The starting design is a nanobody that lies against the helices and an adjoining loop of its target, a Ner winged helix-turn-helix DNA-binding domain-containing protein. Every structure and binding effect described here is a prediction from computation, not a measurement.

Target sequence: MTRKEDPRADWHPEIIKAEIHKRGLSFRALSIQAGYSKDSLKSVLRTPCKPYQQIVADALGVAPETIWPSRYQTESYIQKAS

Starting nanobody: QVQLVQSGGGLVQAGGSLRLSCAASVRTSSIRFEGWYRQAPGKQRELVADILSDGSTHYADSGKGRFTISRDNAKNTVYLQMNRLKPEDTAVYYCHAYVRLGRFRFAWGQGTQVTVSS

Backbone model:
């Protein structure tokens, strides 16, 4: 079982890094493009941060909920209300 | 290209209030998130507040309860209301945006000085 193939689990940090690198990018390059300190976006691998999650997800061409399902498991308050 | 035009700022006595404004040259639908950072002399630039496209907000502890971020979508403008200002709030304040215009782009305003005298 690969970490990326379980859609209910967050992607493993090394898979996220590899997917970024496949596109010719890096956390450092993305951080510098944003005008942040050179390693700022790396913090998203350990610490929830929706703006950083959006940046990484856009770089990978997927929704941030796909990469970090656990950080968006709020179905009980949003989905049920609508 | 994305331009962020800042206004507001200046000198104020401790306990006072200021409202910073940042008008974007792009439609709100293009904006993923926007926010305010600040940089005091000798310190790194730090987040003050941000607002995502869904309207959710986040505040750094240093201004929590005193600062309010808001957005006027009709004017493509984000505001930072700063109340009960303290001398430690003295810094250059920058607006910041992450936008999608074909490709993803980051923008920073030119900065505005906020000086809080005791």
């Amino acid at each position: 079982m690969t970490r990326k193939e379980d859609p209910r689990a967050d992607w493993h940090p090394e898979i996220i890094k590899a997917e970024i690198h496949k596109r010719g990018l890096s956390f450092r390059a993305l951080s510098i493009q944003a005008g942040y300190s050179k390693d700022s976006l790396k913090s998203v691998l350990r610490t929830p941060c929706k703006p950083y999650q959006q940046i990484v997800a856009d770089a990978l061409g997927v929704a941030p909920e796909t990469i970090w399902p656990s950080r968006y498991q709020t179905e009980s308050y949003i989905q049920k209300a609508s | 290209q994305v331009q962020l035009v800042q206004s507001g700022g200046g000198l104020v006595q401790a306990g006072g209030s200021l409202r910073l404004s940042c008008a974007a040259s792009v439609r709100t639908s293009s904006i993923r998130f926007e926010g305010w950072y600040r940089q005091a002399p000798g310190k790194q630039r730090e987040l003050v507040a941000d607002i995502l496209s869904d309207g959710s907000t986040h505040y750094a502890d240093s201004g929590k309860g005193r600062f309010t971020i808001s957005r006027d979508n009709a004017k493509n403008t984000v505001y930072l209301q700063m109340n009960r200002l303290k001398p430690e709030d003295t810094a250059v304040y920058y607006c910041h945006a992450y936008v999608r215009l074909g490709r993803f782009r980051f923008a920073w305003g030119q900065g505005t000085q906020v000086t809080v005298s005791s």

Residues are numbered sequentially along each chain, without an antibody numbering scheme. In CDR1, Arg32 forms a salt bridge with target Asp58 and rests against target Gln54, while Phe33 covers target Pro51 and Ile55. In CDR2, Asp50 and Leu52 meet target Pro51, with Leu52 also reaching target Lys50.

From CDR3, His96 hydrogen-bonds to target Tyr36, and Tyr98 lies across target Gln54, Ile55 and Asp58, hydrogen-bonding to the last. The binder's Phe104 also touches that aspartate, and its Phe106 sits on target Gln33, Ala34 and Ile55. Framework Trp108 leans on target Gly35 and Tyr36 and hydrogen-bonds to the backbone of target Ala34.

Each variant is compared with the parent sequence, the best design up to that point. All mutations are in the binder.

## Variant 1: R100Y

R100Y is predicted to bind worse. Neither arginine nor tyrosine at this CDR3 position keeps a lasting contact with the target, so the contacts do not explain the decline. The parent sequence is kept.

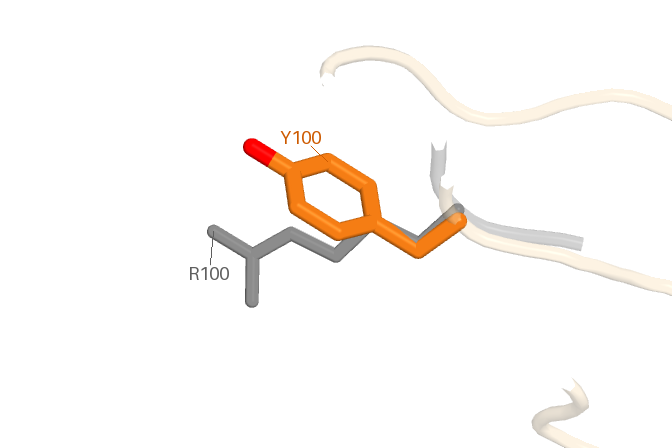
R100Y, with no target residue near enough to draw; close-ups show old side chains in gray, new ones in orange and target residues in blue. Here and below, any dashes link polar atoms that lie close in one sampled model; some don't hold up in repeat predictions, and the text doesn't count them.

## Variant 2: F33Y/Y98F

F33Y/Y98F is computed to be strongly unfavorable and is dropped. The variant cannot be placed reliably on the target. One mutation adds a hydroxyl beside nonpolar target Pro51 and Ile55, and the other removes the hydroxyl that can bond to target Asp58. Either could be costly, despite the conserved rings.

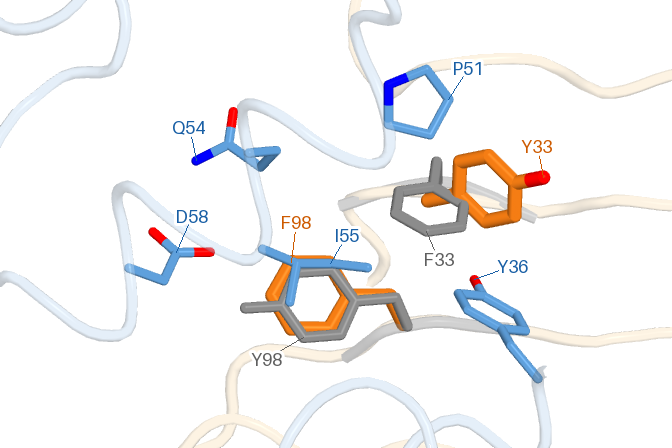
F33Y/Y98F overlaid on the parent's pose, with target Pro51, Ile55 and Asp58.

## Variant 3: H96Y/Y98R

H96Y/Y98R is predicted to destabilize the complex greatly, and the parent sequence stands. No dependable binding geometry emerges. Tyrosine may crowd the space where histidine bonded to target Tyr36. Arginine might pair with target Asp58, but lacks the ring that covered target Ile55. The two effects cannot be separated.

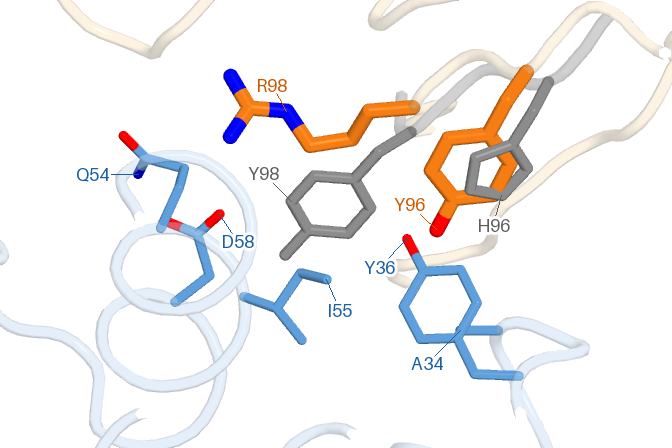
H96Y/Y98R overlaid on the parent's pose, with target Tyr36, Ile55 and Asp58.

## Variant 4: F104R

With F104R, the modelled interface deteriorates. Phenylalanine touched only target Asp58, whereas arginine also reaches target Ala59 and hydrogen-bonds to target Gln33. The binder's Arg100 gains a salt bridge to target Asp58 as well. These additions do not account for the result, and the variant is not adopted.

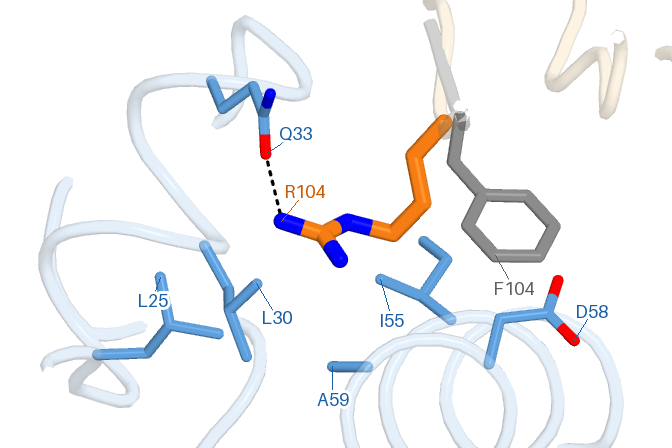
F104R beside target Gln33, Asp58 and Ala59.

## Variant 5: H58F

H58F is computed to be roughly neutral. The CDR2 histidine had no regular partner, while phenylalanine settles against target Cys49 and Pro51, and binder Tyr37 gains a hydrogen bond to target Tyr52. A nonpolar ring suits this patch, but with no clear predicted gain the parent sequence stays.

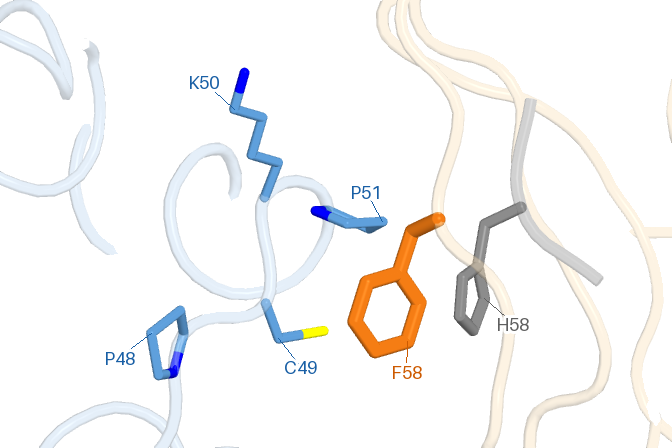
H58F beside target Cys49 and Pro51.

## Variant 6: F33T

F33T is predicted to bind far worse and is discarded. Its position on the target becomes uncertain. Threonine is probably too short and polar to cover target Pro51 and Ile55 as phenylalanine does, which suggests that this ring anchors the interface.

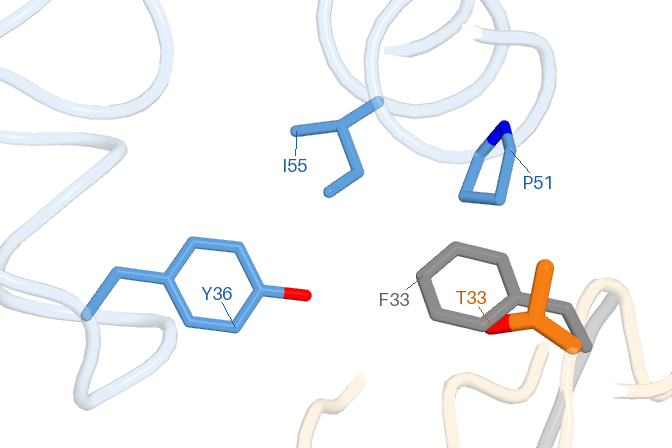
F33T overlaid on the parent's pose, with target Tyr36, Pro51 and Ile55.

## Variant 7: H58F/F104R

H58F/F104R is predicted to stabilize the complex and becomes the parent sequence. As in the single variants, Phe58 meets target Cys49 and Pro51, and Arg104 bonds to target Gln33 while lying along target Asp58 and Ala59. Elsewhere, binder Tyr37 and Leu47 engage target Tyr52, and binder Arg100 rests on target Asp58.

Neither mutation helped alone, so the gain belongs to the pair. Holding both edges of the site may seat the nanobody better than holding either one.

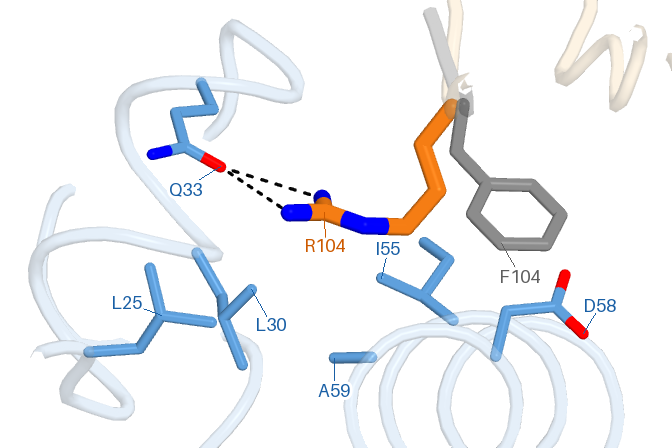
F104R, one mutation of the pair, beside target Gln33, Asp58 and Ala59.

## Variant 8: R104N

R104N is computed to be unfavorable, so Arg104 stays. Asparagine, presumably too short, loses the hold on target Gln33, Asp58 and Ala59. Target Asp58 also changes partners: binder Arg100 no longer rests on it, while binder Arg32 does and binder Arg105 forms a salt bridge. Evidently this does not compensate.

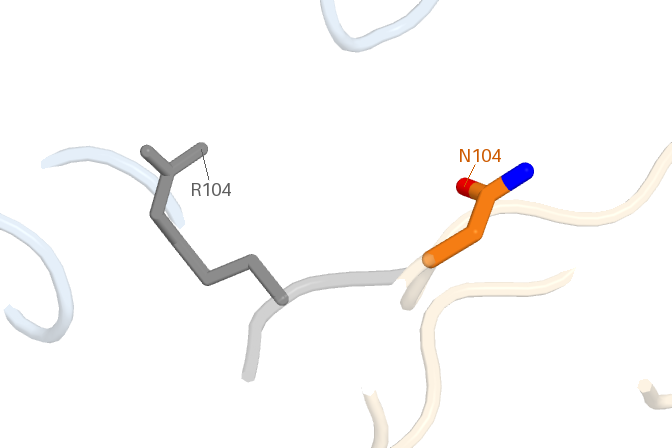
R104N with the parent overlaid on the new pose, and no target residue near enough to draw.

## Variant 9: L52T/F106I

The modelled interface deteriorates sharply with L52T/F106I, which is rejected. The model finds no convincing placement. Leu52 lay against target Lys50 and Pro51, and Phe106 spanned target Gln33, Ala34 and Ile55. Both replacements are smaller and β-branched, so either might leave nonpolar surface uncovered.

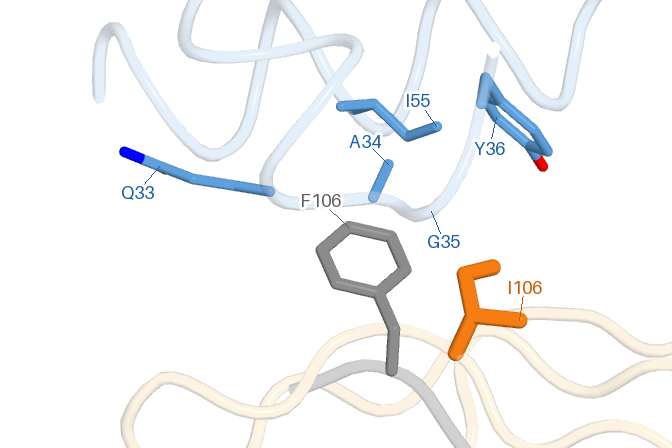
F106I, one mutation of the pair, beside target Gln33, Ala34 and Ile55.

## Variant 10: L52D/R104K

L52D/R104K is predicted to bind much worse and is not retained. Its binding geometry is unresolved. Aspartate brings a charge to the place where leucine covered target Pro51, and nearby target Lys50 does not rescue the variant. Lysine keeps arginine's charge but may not reproduce its bond to target Gln33. Neither can be singled out.

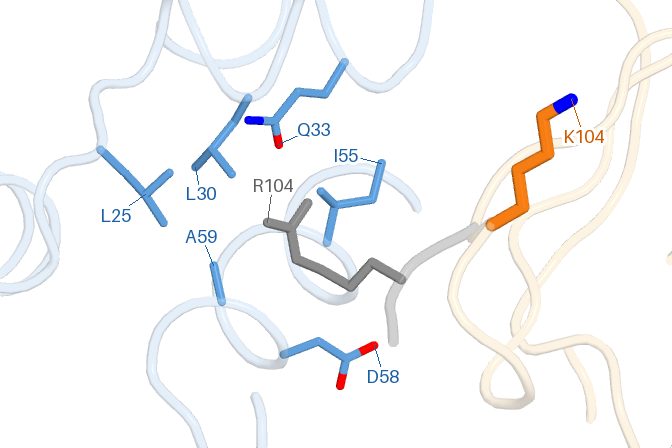
L52D/R104K overlaid on the parent's pose, showing position 104 with target Gln33, Asp58 and Ala59.

## Variant 11: F58M/R104T

F58M/R104T is predicted to destabilize the complex markedly, leaving the parent sequence in place. Methionine still reaches target Cys49 and Pro51, but threonine touches only target Asp58. Binder Leu47, His96 and Arg100 lose their packing against target Tyr52, Tyr36 and Asp58, respectively, although binder Arg32 gains some against the aspartate. The scattered losses suggest a general loosening, to which either mutation may contribute.

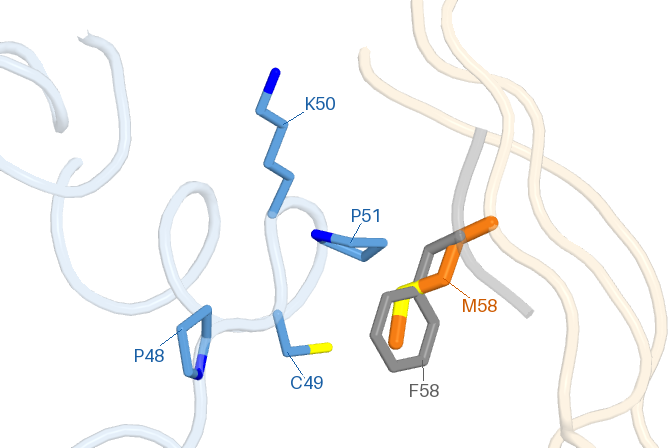
F58M, one mutation of the pair, beside target Cys49 and Pro51.

## Variant 12: R32L

R32L is computed to be highly unfavorable and is set aside. The nanobody no longer docks in a well-defined way. Leucine cannot replace arginine's salt bridge to target Asp58, and its nonpolar tip is a poor match for target Gln54. Loss of the charge pair is a likely cause.

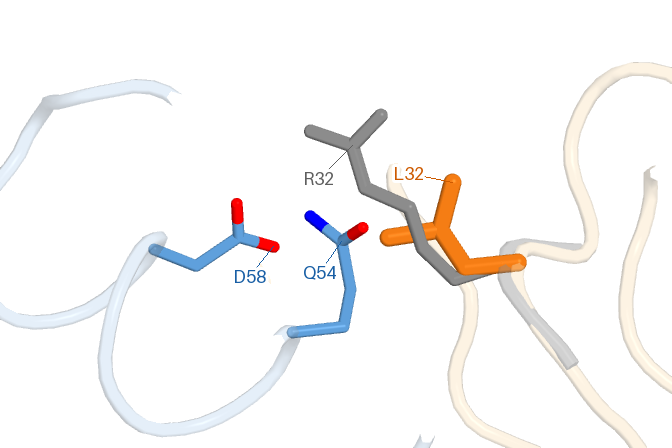
R32L beside target Gln54 and Asp58.

## Variant 13: S56L/F58G

Under S56L/F58G the modelled interface deteriorates greatly, and the parent sequence is unchanged. Serine only grazed target Lys50, and leucine finds no lasting partner. Glycine gives up the contact with target Cys49 and Pro51, and binder Leu47 parts from target Tyr52. Removing the ring is a plausible cause, though it is not tested alone.

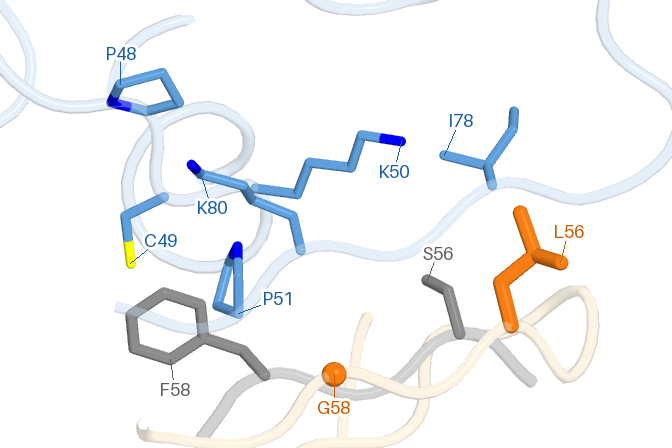
S56L/F58G near target Cys49, Lys50 and Pro51.

## Variant 14: R100Y

R100Y, now made alongside Phe58 and Arg104, is predicted to bind better and is carried forward. In this parent, Arg100 lies against target Asp58 and forms a salt bridge with it. Tyrosine keeps the packing without the charge pair. Binder Arg104 gains contact with target Leu30, while binder Tyr37 and Leu47 release target Tyr52.

The same mutation was unfavorable in the starting design, where position 100 made no persistent contact. Its value seems to depend on the loop bringing the ring up to the target.

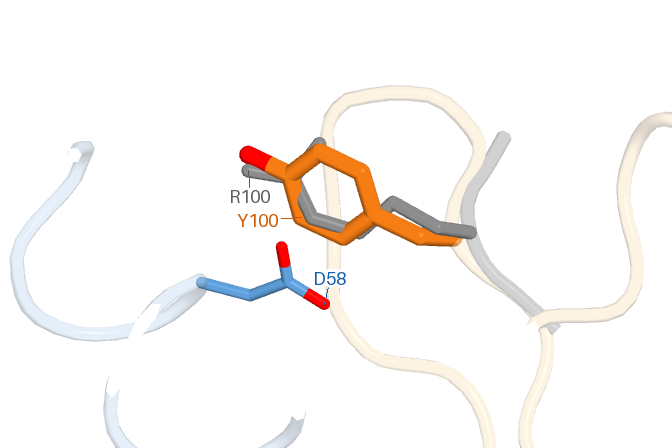
R100Y beside target Asp58.

## Variant 15: R105E

R105E is computed to be favorable and joins the parent sequence. Neither side chain holds a contact with the target, so direct interactions offer no explanation. Reversing a charge in an arginine-rich CDR3 might steady the loop, but that is conjecture.

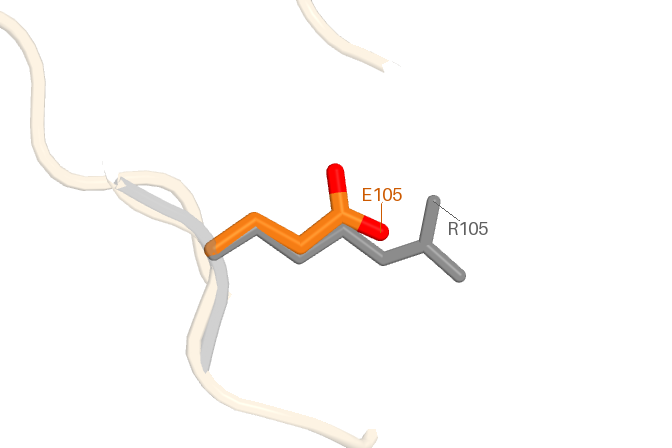
R105E, with no target residue near enough to draw.

## Variant 16: R32E

R32E is predicted to destabilize the complex severely and is not kept. Glutamate still touches target Gln54, but replaces the salt bridge with a like charge near target Asp58. Binder Tyr98 loses target Gln54, and binder Arg104 loses target Ala59. New contacts from binder Tyr37 to target Tyr36 and Tyr52, and a backbone hydrogen bond between binder Arg45 and target Ser37, do not make up the difference. Together with R32L, this points to a need for positive charge here.

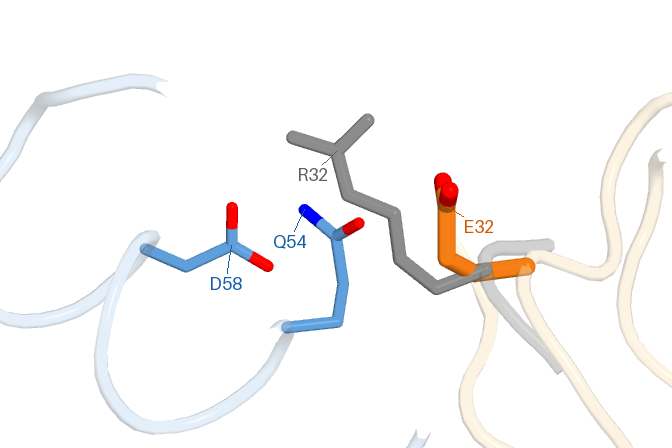
R32E beside target Gln54 and Asp58.

## Variant 17: Y98Q

Y98Q is predicted to bind far worse, so tyrosine remains. The variant has no trustworthy placement. Glutamine can donate a hydrogen bond but offers no flat ring to lay across target Gln54, Ile55 and Asp58. Tyrosine probably suits this site because it provides both.

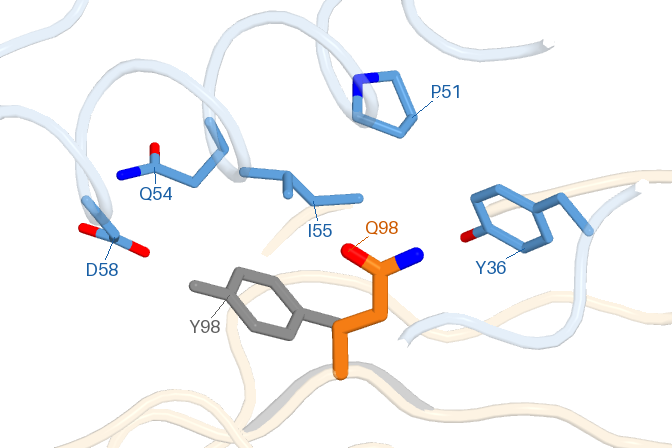
Y98Q overlaid on the parent's pose, with target Gln54, Ile55 and Asp58.

## Variant 18: T28V/R104Y

T28V/R104Y is computed to be very unfavorable and is dropped. Position 28 has no stable target contact as either threonine or valine. Tyrosine at 104 loses arginine's contacts with target Leu30, Gln33 and Ala59, and binder Tyr100 leaves target Asp58. The visible damage lies in CDR3, though this pair cannot exclude an effect of valine.

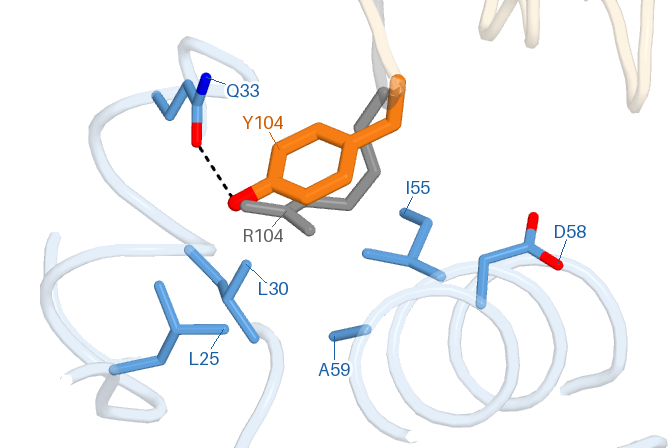
R104Y, one mutation of the pair, near target Leu30, Gln33 and Ala59.

## Variant 19: R104Y

With R104Y alone, the modelled interface deteriorates greatly, and the parent sequence is retained. Tyrosine here lies against target Asp58 and hydrogen-bonds to it, abandoning target Leu30, Gln33 and Ala59. Binder Tyr37 gains contacts with target Tyr36 and Tyr52, as does binder Asp50 with target Pro51. However, binder Arg32 loses target Gln54, binder Tyr100 loses target Asp58, and binder His96 loses its bond to target Tyr36. This mutation is thus sufficient for a large predicted loss, perhaps because a rigid ring cannot follow arginine's path.

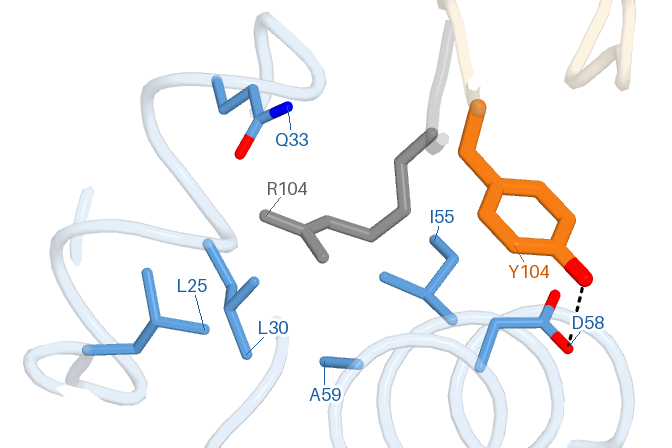
R104Y near target Leu30, Gln33, Asp58 and Ala59.

## The final design and the target's preferences

The best design carries H58F/R100Y/F104R/R105E. It is predicted to bind far better than the starting design, and its interface is modelled with confidence.

Final nanobody: QVQLVQSGGGLVQAGGSLRLSCAASVRTSSIRFEGWYRQAPGKQRELVADILSDGSTFYADSGKGRFTISRDNAKNTVYLQMNRLKPEDTAVYYCHAYVYLGRREFAWGQGTQVTVSS

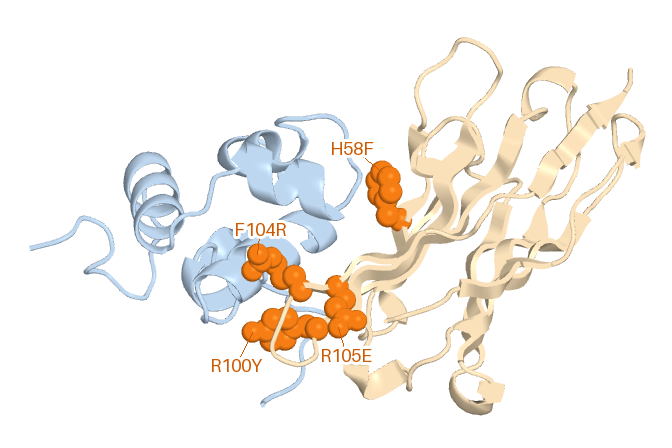
The final complex, with the target in pale blue, the binder in pale orange and side chains that differ from the start as orange spheres.

The predictions favor nonpolar cover over target Pro51, Ile55 and Ala34, ringed by matching polar contacts. In the binder, that means phenylalanine at 33, tyrosine at 98 for both packing and a bond to target Asp58, and arginine at 32 for the salt bridge. Binder Leu52 and Phe106 extend the cover, and His96 and Trp108 hold the loop around target Tyr36. Their individual importance is less certain, since the first three are mutated only in pairs and Trp108 not at all.

At the edge, the predictions favor the long, hydrogen-bonding side chain of binder Arg104, which reaches target Leu30, Gln33 and Ala59. It is beneficial when introduced with binder Phe58, although that ring is not among the final model's main contacts. In this setting, binder Tyr100 against target Asp58 is also favored, as is binder Glu105, for reasons the contacts do not reveal.

The changes to avoid, by these predictions, are smaller or more polar replacements for the binder's central rings, a neutral or acidic residue at 32, and asparagine or tyrosine in place of Arg104. Extra contacts alone are an unreliable guide, and a mutation that is unfavorable in one parent sequence can be favorable in another.